# Antibody recognition of a GGDEF domain-containing protein

A lone phenylalanine, set in a strand beside arginine-rich helices, marks the site considered here on a GGDEF domain-containing protein from Bilophila wadsworthia. The binder was an antibody Fv. All structures and effects on binding came from computational prediction, not laboratory measurement.

Target sequence: MTDLQRDTLTRRLRLAHRDLKRRAEHDGLTGLLTRNALVRRLKPVLAGERAFFLGIMDIDDFRGINDTFGHSAGDVVLRRMGAVLQEQLGDADMASRIGGDEFVFAMPGIVGKESAESLLPRICAASFTHEDVPCPISVSIGFAAFPNDGAAFEVLHKEAGKALYHAKRQGKRQCAFYGELPEPCPRALNGMIV

Starting Fv: VH: QVHLVQSGAEVKKPGASVKVSCKASGYNFLDYYMHWVRQAPGQRLEWMGWIGAEDGNTRYSQKFQDRVTITRDTSASTAYMELSSLRSEDTAVYYCALSDLNPPYQPLGIWGQGTMVTVSS VL: DIVMTQSPDSLAVSLGERATINCKSSQNLYSLQYEGNNVAWYQQKPGQPPKLLFYWADNQASGVPDRFSGSGSGTDFTLTISSLQAEDVAVYYCHQGSNGRYTFGGGTKVEIK

Numbering is sequential along each chain. Antibody residues are labelled heavy-chain or light-chain, and all others belong to the target. Each design was made from, and compared with, the best so far, called the incumbent.

## 1. Light-chain E35W + D58W

Tryptophans replaced acids in CDR-L1 and CDR-L2. The starting Fv had no reliable placement on the target, so neither acid had known partners. Of the two, the incumbent was predicted to be the better binder. The variant also failed to dock convincingly, leaving no contacts to explain the difference.

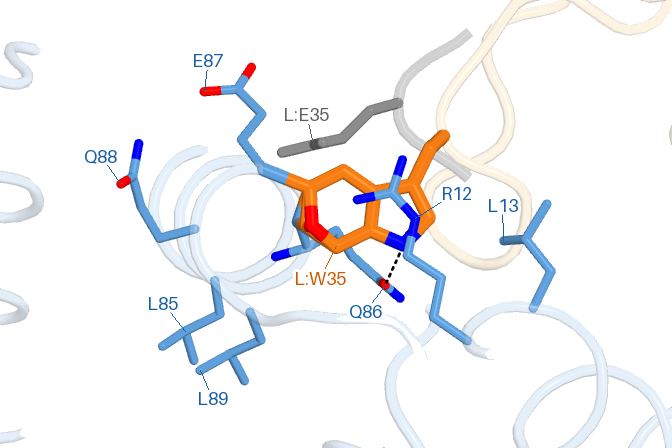
Light-chain E35W near target Arg12 and Glu87, with the old side chain gray, the new one orange and target residues blue. Dashes in these pictures mark polar contacts in a single prediction; the text counts only contacts that most of the models share.

## 2. Light-chain Y34F + E35Q + N99Q

Two mutations fell in CDR-L1 and one in CDR-L3, again at positions without assignable contacts. Together they greatly boosted predicted binding, and this design became the incumbent.

A defined complex emerged. Light-chain Phe34 rested against target Gln86, light-chain Gln35 hydrogen-bonded to Arg41, and light-chain Gln99 reached the backbone of Glu87 and Leu89. Glutamine both donates and accepts hydrogen bonds, which may suit this polar surface, but no single mutation could be credited.

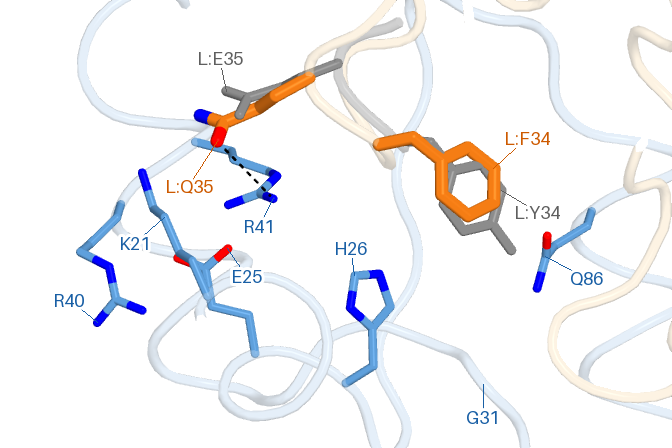
Light-chain Y34F + E35Q with target His26, Arg41 and Gln86.

## 3. Heavy-chain G52V + E54V

In CDR-H2, heavy-chain Gly52 had no lasting contact, while heavy-chain Glu54 lay against target Val76 and formed a salt bridge with Arg79. With both made valine, predicted recognition deteriorated sharply.

Both valines packed against Arg80, and heavy-chain Val54 also met Phe128 and hydrogen-bonded through its backbone to Thr129. These gains apparently did not repay the loss of the Arg79 bridge and of another between heavy-chain Arg59 and Glu87.

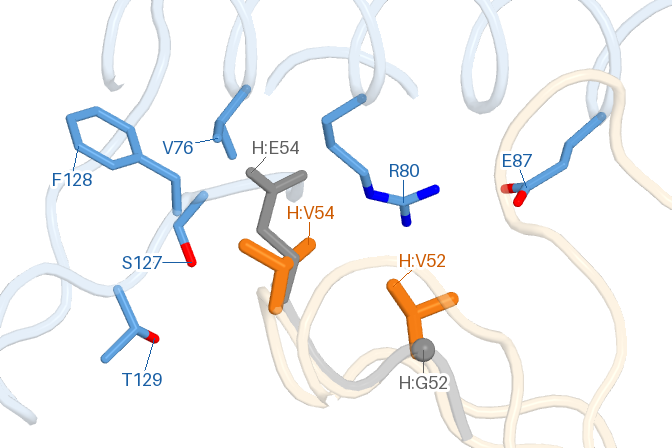
Heavy-chain G52V + E54V with target Val76, Arg80, Phe128 and Thr129.

## 4. Heavy-chain E54V + P107Q, light-chain N59I

Removal of the acid facing Arg79 was now combined with mutations at heavy-chain Pro107, which made no stable contact in CDR-H3, and light-chain Asn59, which grazed Leu15, Arg18 and Arg22 from CDR-L2. The variant was expected to bind far less strongly than the incumbent. It had no dependable docking position, so the lost salt bridge was only a suspect.

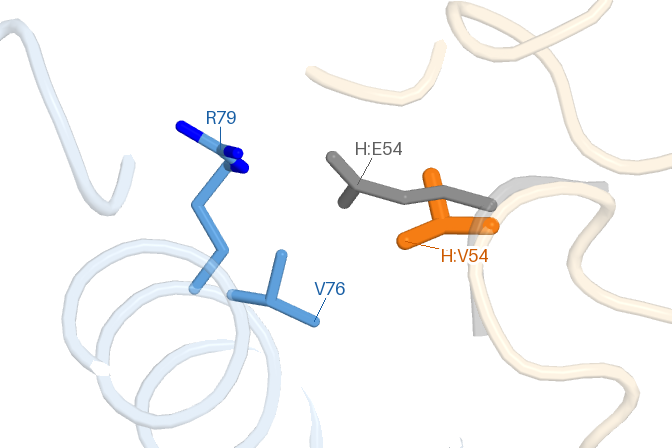
Heavy-chain E54V with target Val76 and Arg79.

## 5. Heavy-chain A53L + E54V

Heavy-chain Ala53, which had no regular partner, was enlarged, and the neighboring glutamate that bridged to Arg79 again became valine. Set against the incumbent, the variant's modelled binding was far inferior.

The leucine found no partner, and the valine only brushed Val76 and Thr129. Hydrogen bonds to the backbone of Gly31, Ala83 and Ser127 vanished. Leaving Arg79 without its counter-charge was again a plausible cost.

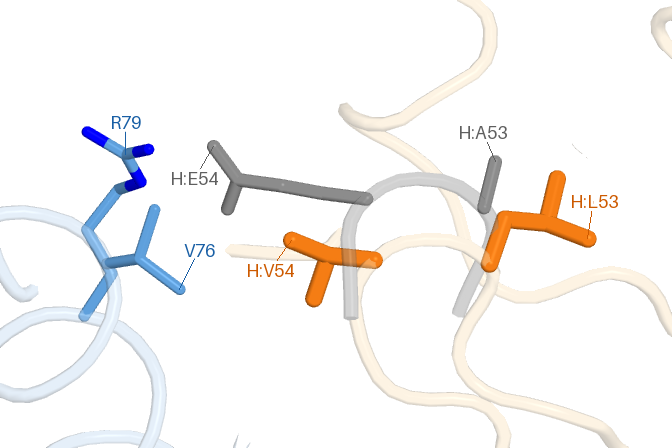
Heavy-chain A53L + E54V with target Val76 and Arg79.

## 6. Heavy-chain Y33K + P104Y, light-chain D58T

Heavy-chain Tyr33 in CDR-H1 skimmed Ala83, heavy-chain Pro104 in CDR-H3 sat against Ala83 and Gln86, and light-chain Asp58 paired with Arg18. The computed verdict on replacing them was strong destabilization of binding.

The lysine bridged to Glu87, but heavy-chain Arg59 lost its own bridge to that acid. The new tyrosine lay against Arg22, while the threonine gave up the ion pair with Arg18. The net loss of charge pairing probably contributed.

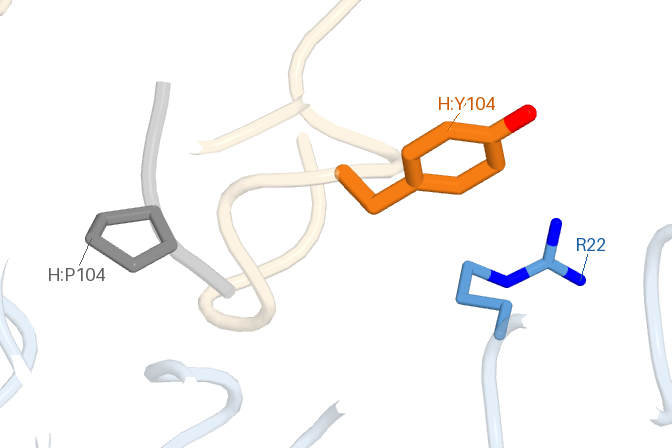
Heavy-chain P104Y with target Arg22.

## 7. Heavy-chain G52V + E54V + P104L

The mutations of design 3, including removal of the acid facing Arg79, were joined by leucine in place of the proline on Ala83 and Gln86. Here the variant was the better predicted binder, and it became the incumbent.

Heavy-chain Leu104 packed against His26 and Gly31. The valines again met Arg80, and heavy-chain Val54 also touched Val76, Phe128 and Thr129. Heavy-chain Asp31 took over the salt bridge to Arg79.

Only P104L distinguished this design from design 3, so it made the difference in that background. Besides adding nonpolar contact, replacing the rigid proline may have let the loops settle differently and restore a partner to Arg79.

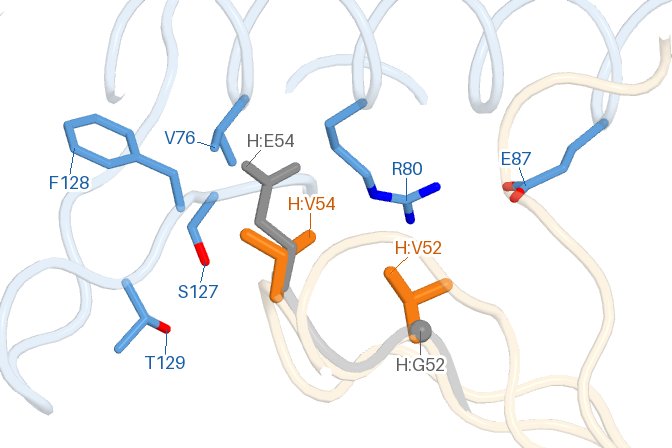
Heavy-chain G52V + E54V with target Val76, Arg80, Phe128 and Thr129.

## 8. Light-chain N59I + G100Q

Light-chain Asn59 now hydrogen-bonded to Arg18, while light-chain Gly100 in CDR-L3 had no persistent contact. Swapping in both mutations strengthened predicted binding, and they were carried forward.

The isoleucine only grazed Asp19 and Arg22, but the glutamine packed against Glu87. Light-chain Gln33 gained a hydrogen bond to Gln86 and contact with Met94, although light-chain Gln35 lost its bond to Arg41. The benefit may have come from this broader resettling of the light chain.

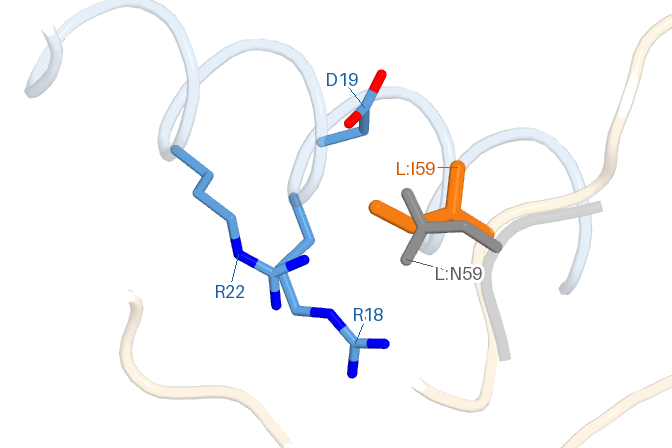
Light-chain N59I with target Arg18, Asp19 and Arg22.

## 9. Heavy-chain L104S + Y105D, light-chain S31K

Heavy-chain Leu104 lay against His26 and Gly31, heavy-chain Tyr105 brushed Gly28, and light-chain Ser31 in CDR-L1 brushed Asp91. With these mutations, recognition was predicted to deteriorate.

The serine hydrogen-bonded to Gln86, the lysine bridged to Asp91, and the aspartate found no partner. Light-chain Gln33 lost its bond to Gln86. Exposed polar pairs must compete with water, and these may have been worth less than the leucine's packing.

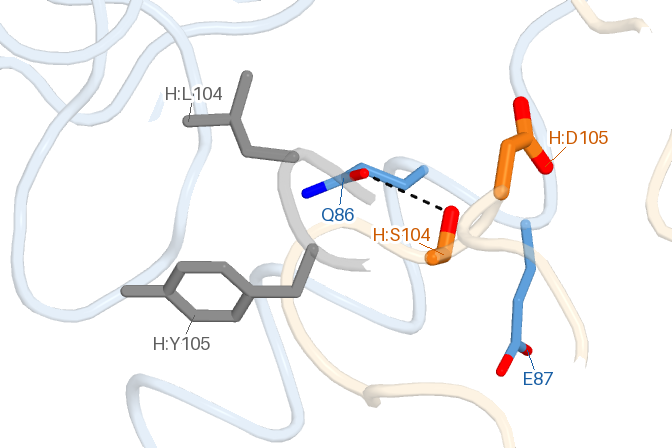
Heavy-chain L104S + Y105D with target Gln86 and Glu87.

## 10. Heavy-chain V52L + D55T + R59Q

All three mutations lay in CDR-H2. Heavy-chain Val52 touched Arg80, heavy-chain Asp55 bridged to Arg80 and bonded to the Ser127 backbone, and heavy-chain Arg59 bonded to the Glu87 backbone. In the model, the variant bound much more weakly than the incumbent.

The leucine barely reached Ala83, the threonine kept only packing against Arg80, and the glutamine disengaged. Losing polar anchors on both Arg80 and Glu87 was the likely cause.

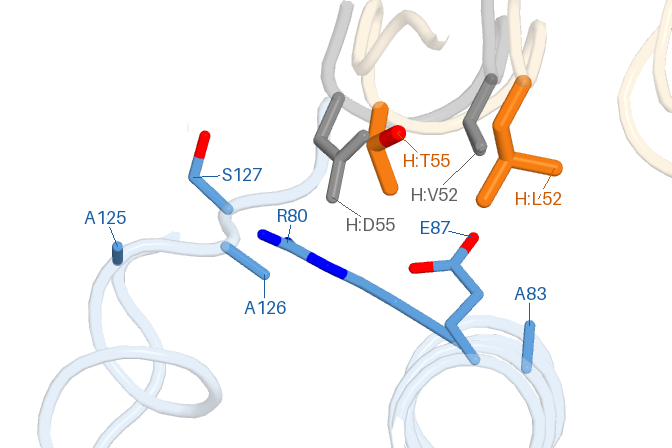
Heavy-chain V52L + D55T with target Arg80, Ala83 and Ser127.

## 11. Heavy-chain D55T, light-chain F34H

The aspartate holding Arg80 and Ser127 was replaced together with light-chain Phe34, which packed against His26 and Gln86 and bonded through its backbone to Arg22. Predicted binding proved far inferior to the incumbent's.

Threonine again made neither the salt bridge nor the hydrogen bond, and the smaller, more polar histidine only skimmed His26, Gly31 and Gln86. Either loss could have been responsible.

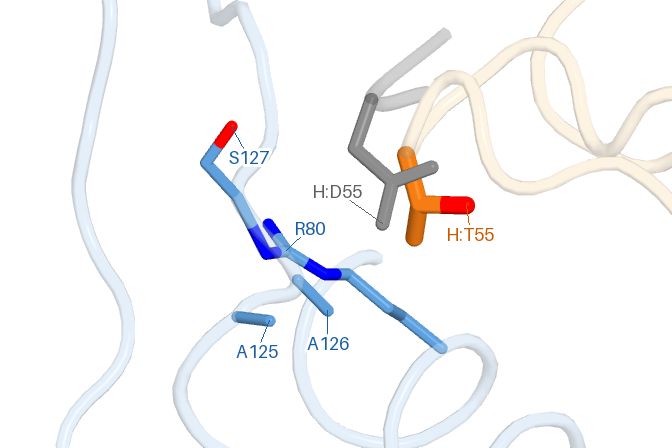
Heavy-chain D55T with target Arg80, Ala126 and Ser127.

## 12. Heavy-chain A53L + P107Q

Neither heavy-chain Ala53 nor heavy-chain Pro107 had a steady hold on the target. The pair of mutations was computed to stabilize binding, and this design became the incumbent.

Neither new residue engaged the target either. Heavy-chain Pro103 gained packing against Gly31, and light-chain Leu32 against Arg41, while contacts with Val76, Ala126 and Glu87 lapsed. The contacts did not explain the gain, though altered loop shape might. Both mutations had appeared in losing designs, so their value evidently depended on context.

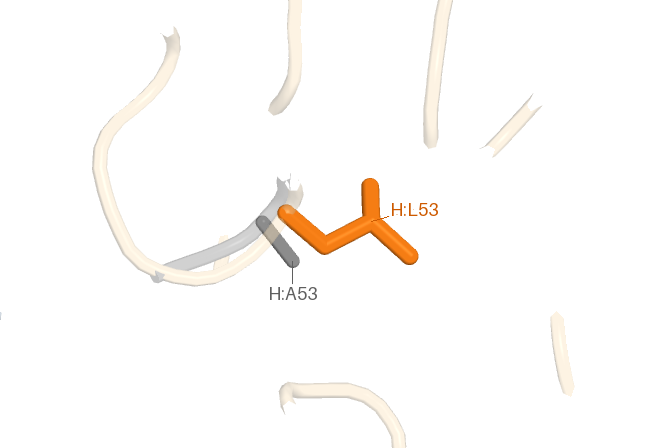
Heavy-chain A53L, with no target residue near enough to be drawn.

## 13. Heavy-chain D55E, light-chain F34L

The acid anchoring Arg80 and Ser127 was lengthened, and the ring against His26 and Gln86 became aliphatic. The incumbent was by far the better predicted binder.

Glutamate preserved both the salt bridge and the hydrogen bond, but leucine lost His26. Heavy-chain Asn57 and heavy-chain Arg59 also released the backbone of Ala125 and Glu87. Retaining the charge was not enough: the longer acid may have displaced its loop, or the missing ring may have mattered more.

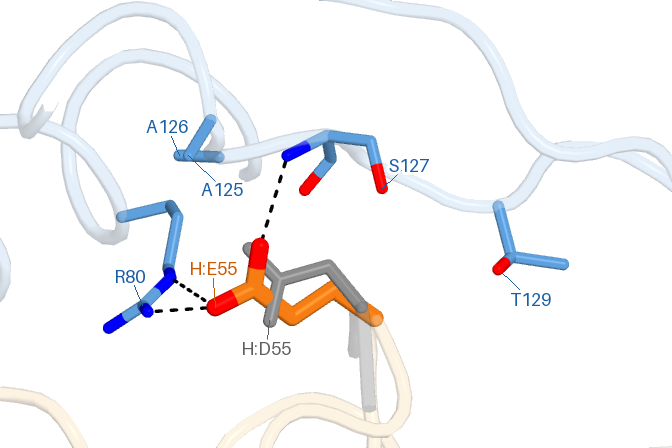
Heavy-chain D55E with target Arg80, Ala126 and Ser127.

## 14. Heavy-chain R59M + L104A

Heavy-chain Arg59 bonded to the Glu87 backbone, and heavy-chain Leu104 rested on His26. Replacing them impaired modelled binding. Neither new residue kept a contact, presumably because methionine lacks a side-chain hydrogen-bond donor and alanine was too short.

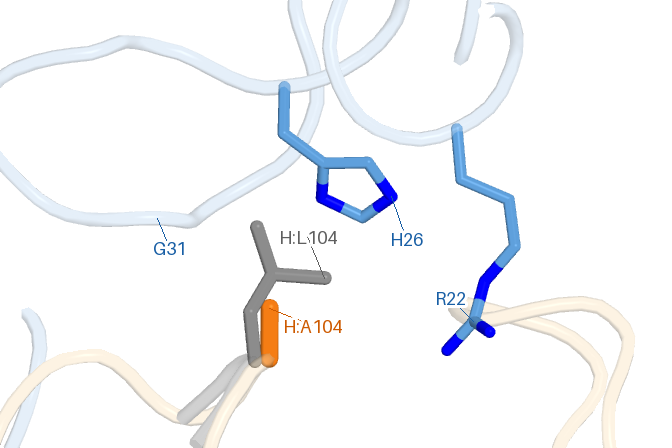
Heavy-chain L104A with target Arg22, His26 and Gly31.

## What the target wants

Design 12 was the best overall, with a confidently modelled interface and far better predicted binding than the start. It carried heavy-chain G52V + A53L + E54V + P104L + P107Q and light-chain Y34F + E35Q + N59I + N99Q + G100Q.

Final Fv: VH: QVHLVQSGAEVKKPGASVKVSCKASGYNFLDYYMHWVRQAPGQRLEWMGWIVLVDGNTRYSQKFQDRVTITRDTSASTAYMELSSLRSEDTAVYYCALSDLNPLYQQLGIWGQGTMVTVSS VL: DIVMTQSPDSLAVSLGERATINCKSSQNLYSLQFQGNNVAWYQQKPGQPPKLLFYWADIQASGVPDRFSGSGSGTDFTLTISSLQAEDVAVYYCHQGSQQRYTFGGGTKVEIK

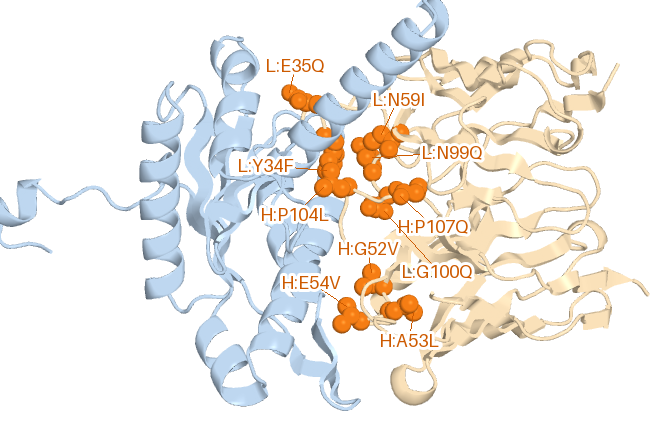
The final complex, with the target pale blue, the binder pale orange and side chains changed from the start as orange spheres.

The predictions favored acids opposite the target's arginines: heavy-chain Asp31 at Arg79, heavy-chain Asp55 at Arg80, light-chain Asp58 at Arg18 and light-chain Asp66 at Arg12. They favored hydrogen-bond donors around Glu87, supplied by heavy-chain Tyr33 and heavy-chain Arg59, and light-chain glutamines at positions 33 and 35 beside Gln86 and Arg41.

The preferred nonpolar contacts were heavy-chain Leu104 and light-chain Phe34 against His26, and compact valines at heavy-chain positions 52 and 54 against Arg80. The valines succeeded only alongside P104L, when Arg79 had another partner.

Most mutations were tested in groups, so individual blame remains uncertain. Even so, the predictions argued against leaving Arg79 unpaired, replacing heavy-chain Asp55, heavy-chain Arg59 or light-chain Phe34, and shrinking heavy-chain Leu104.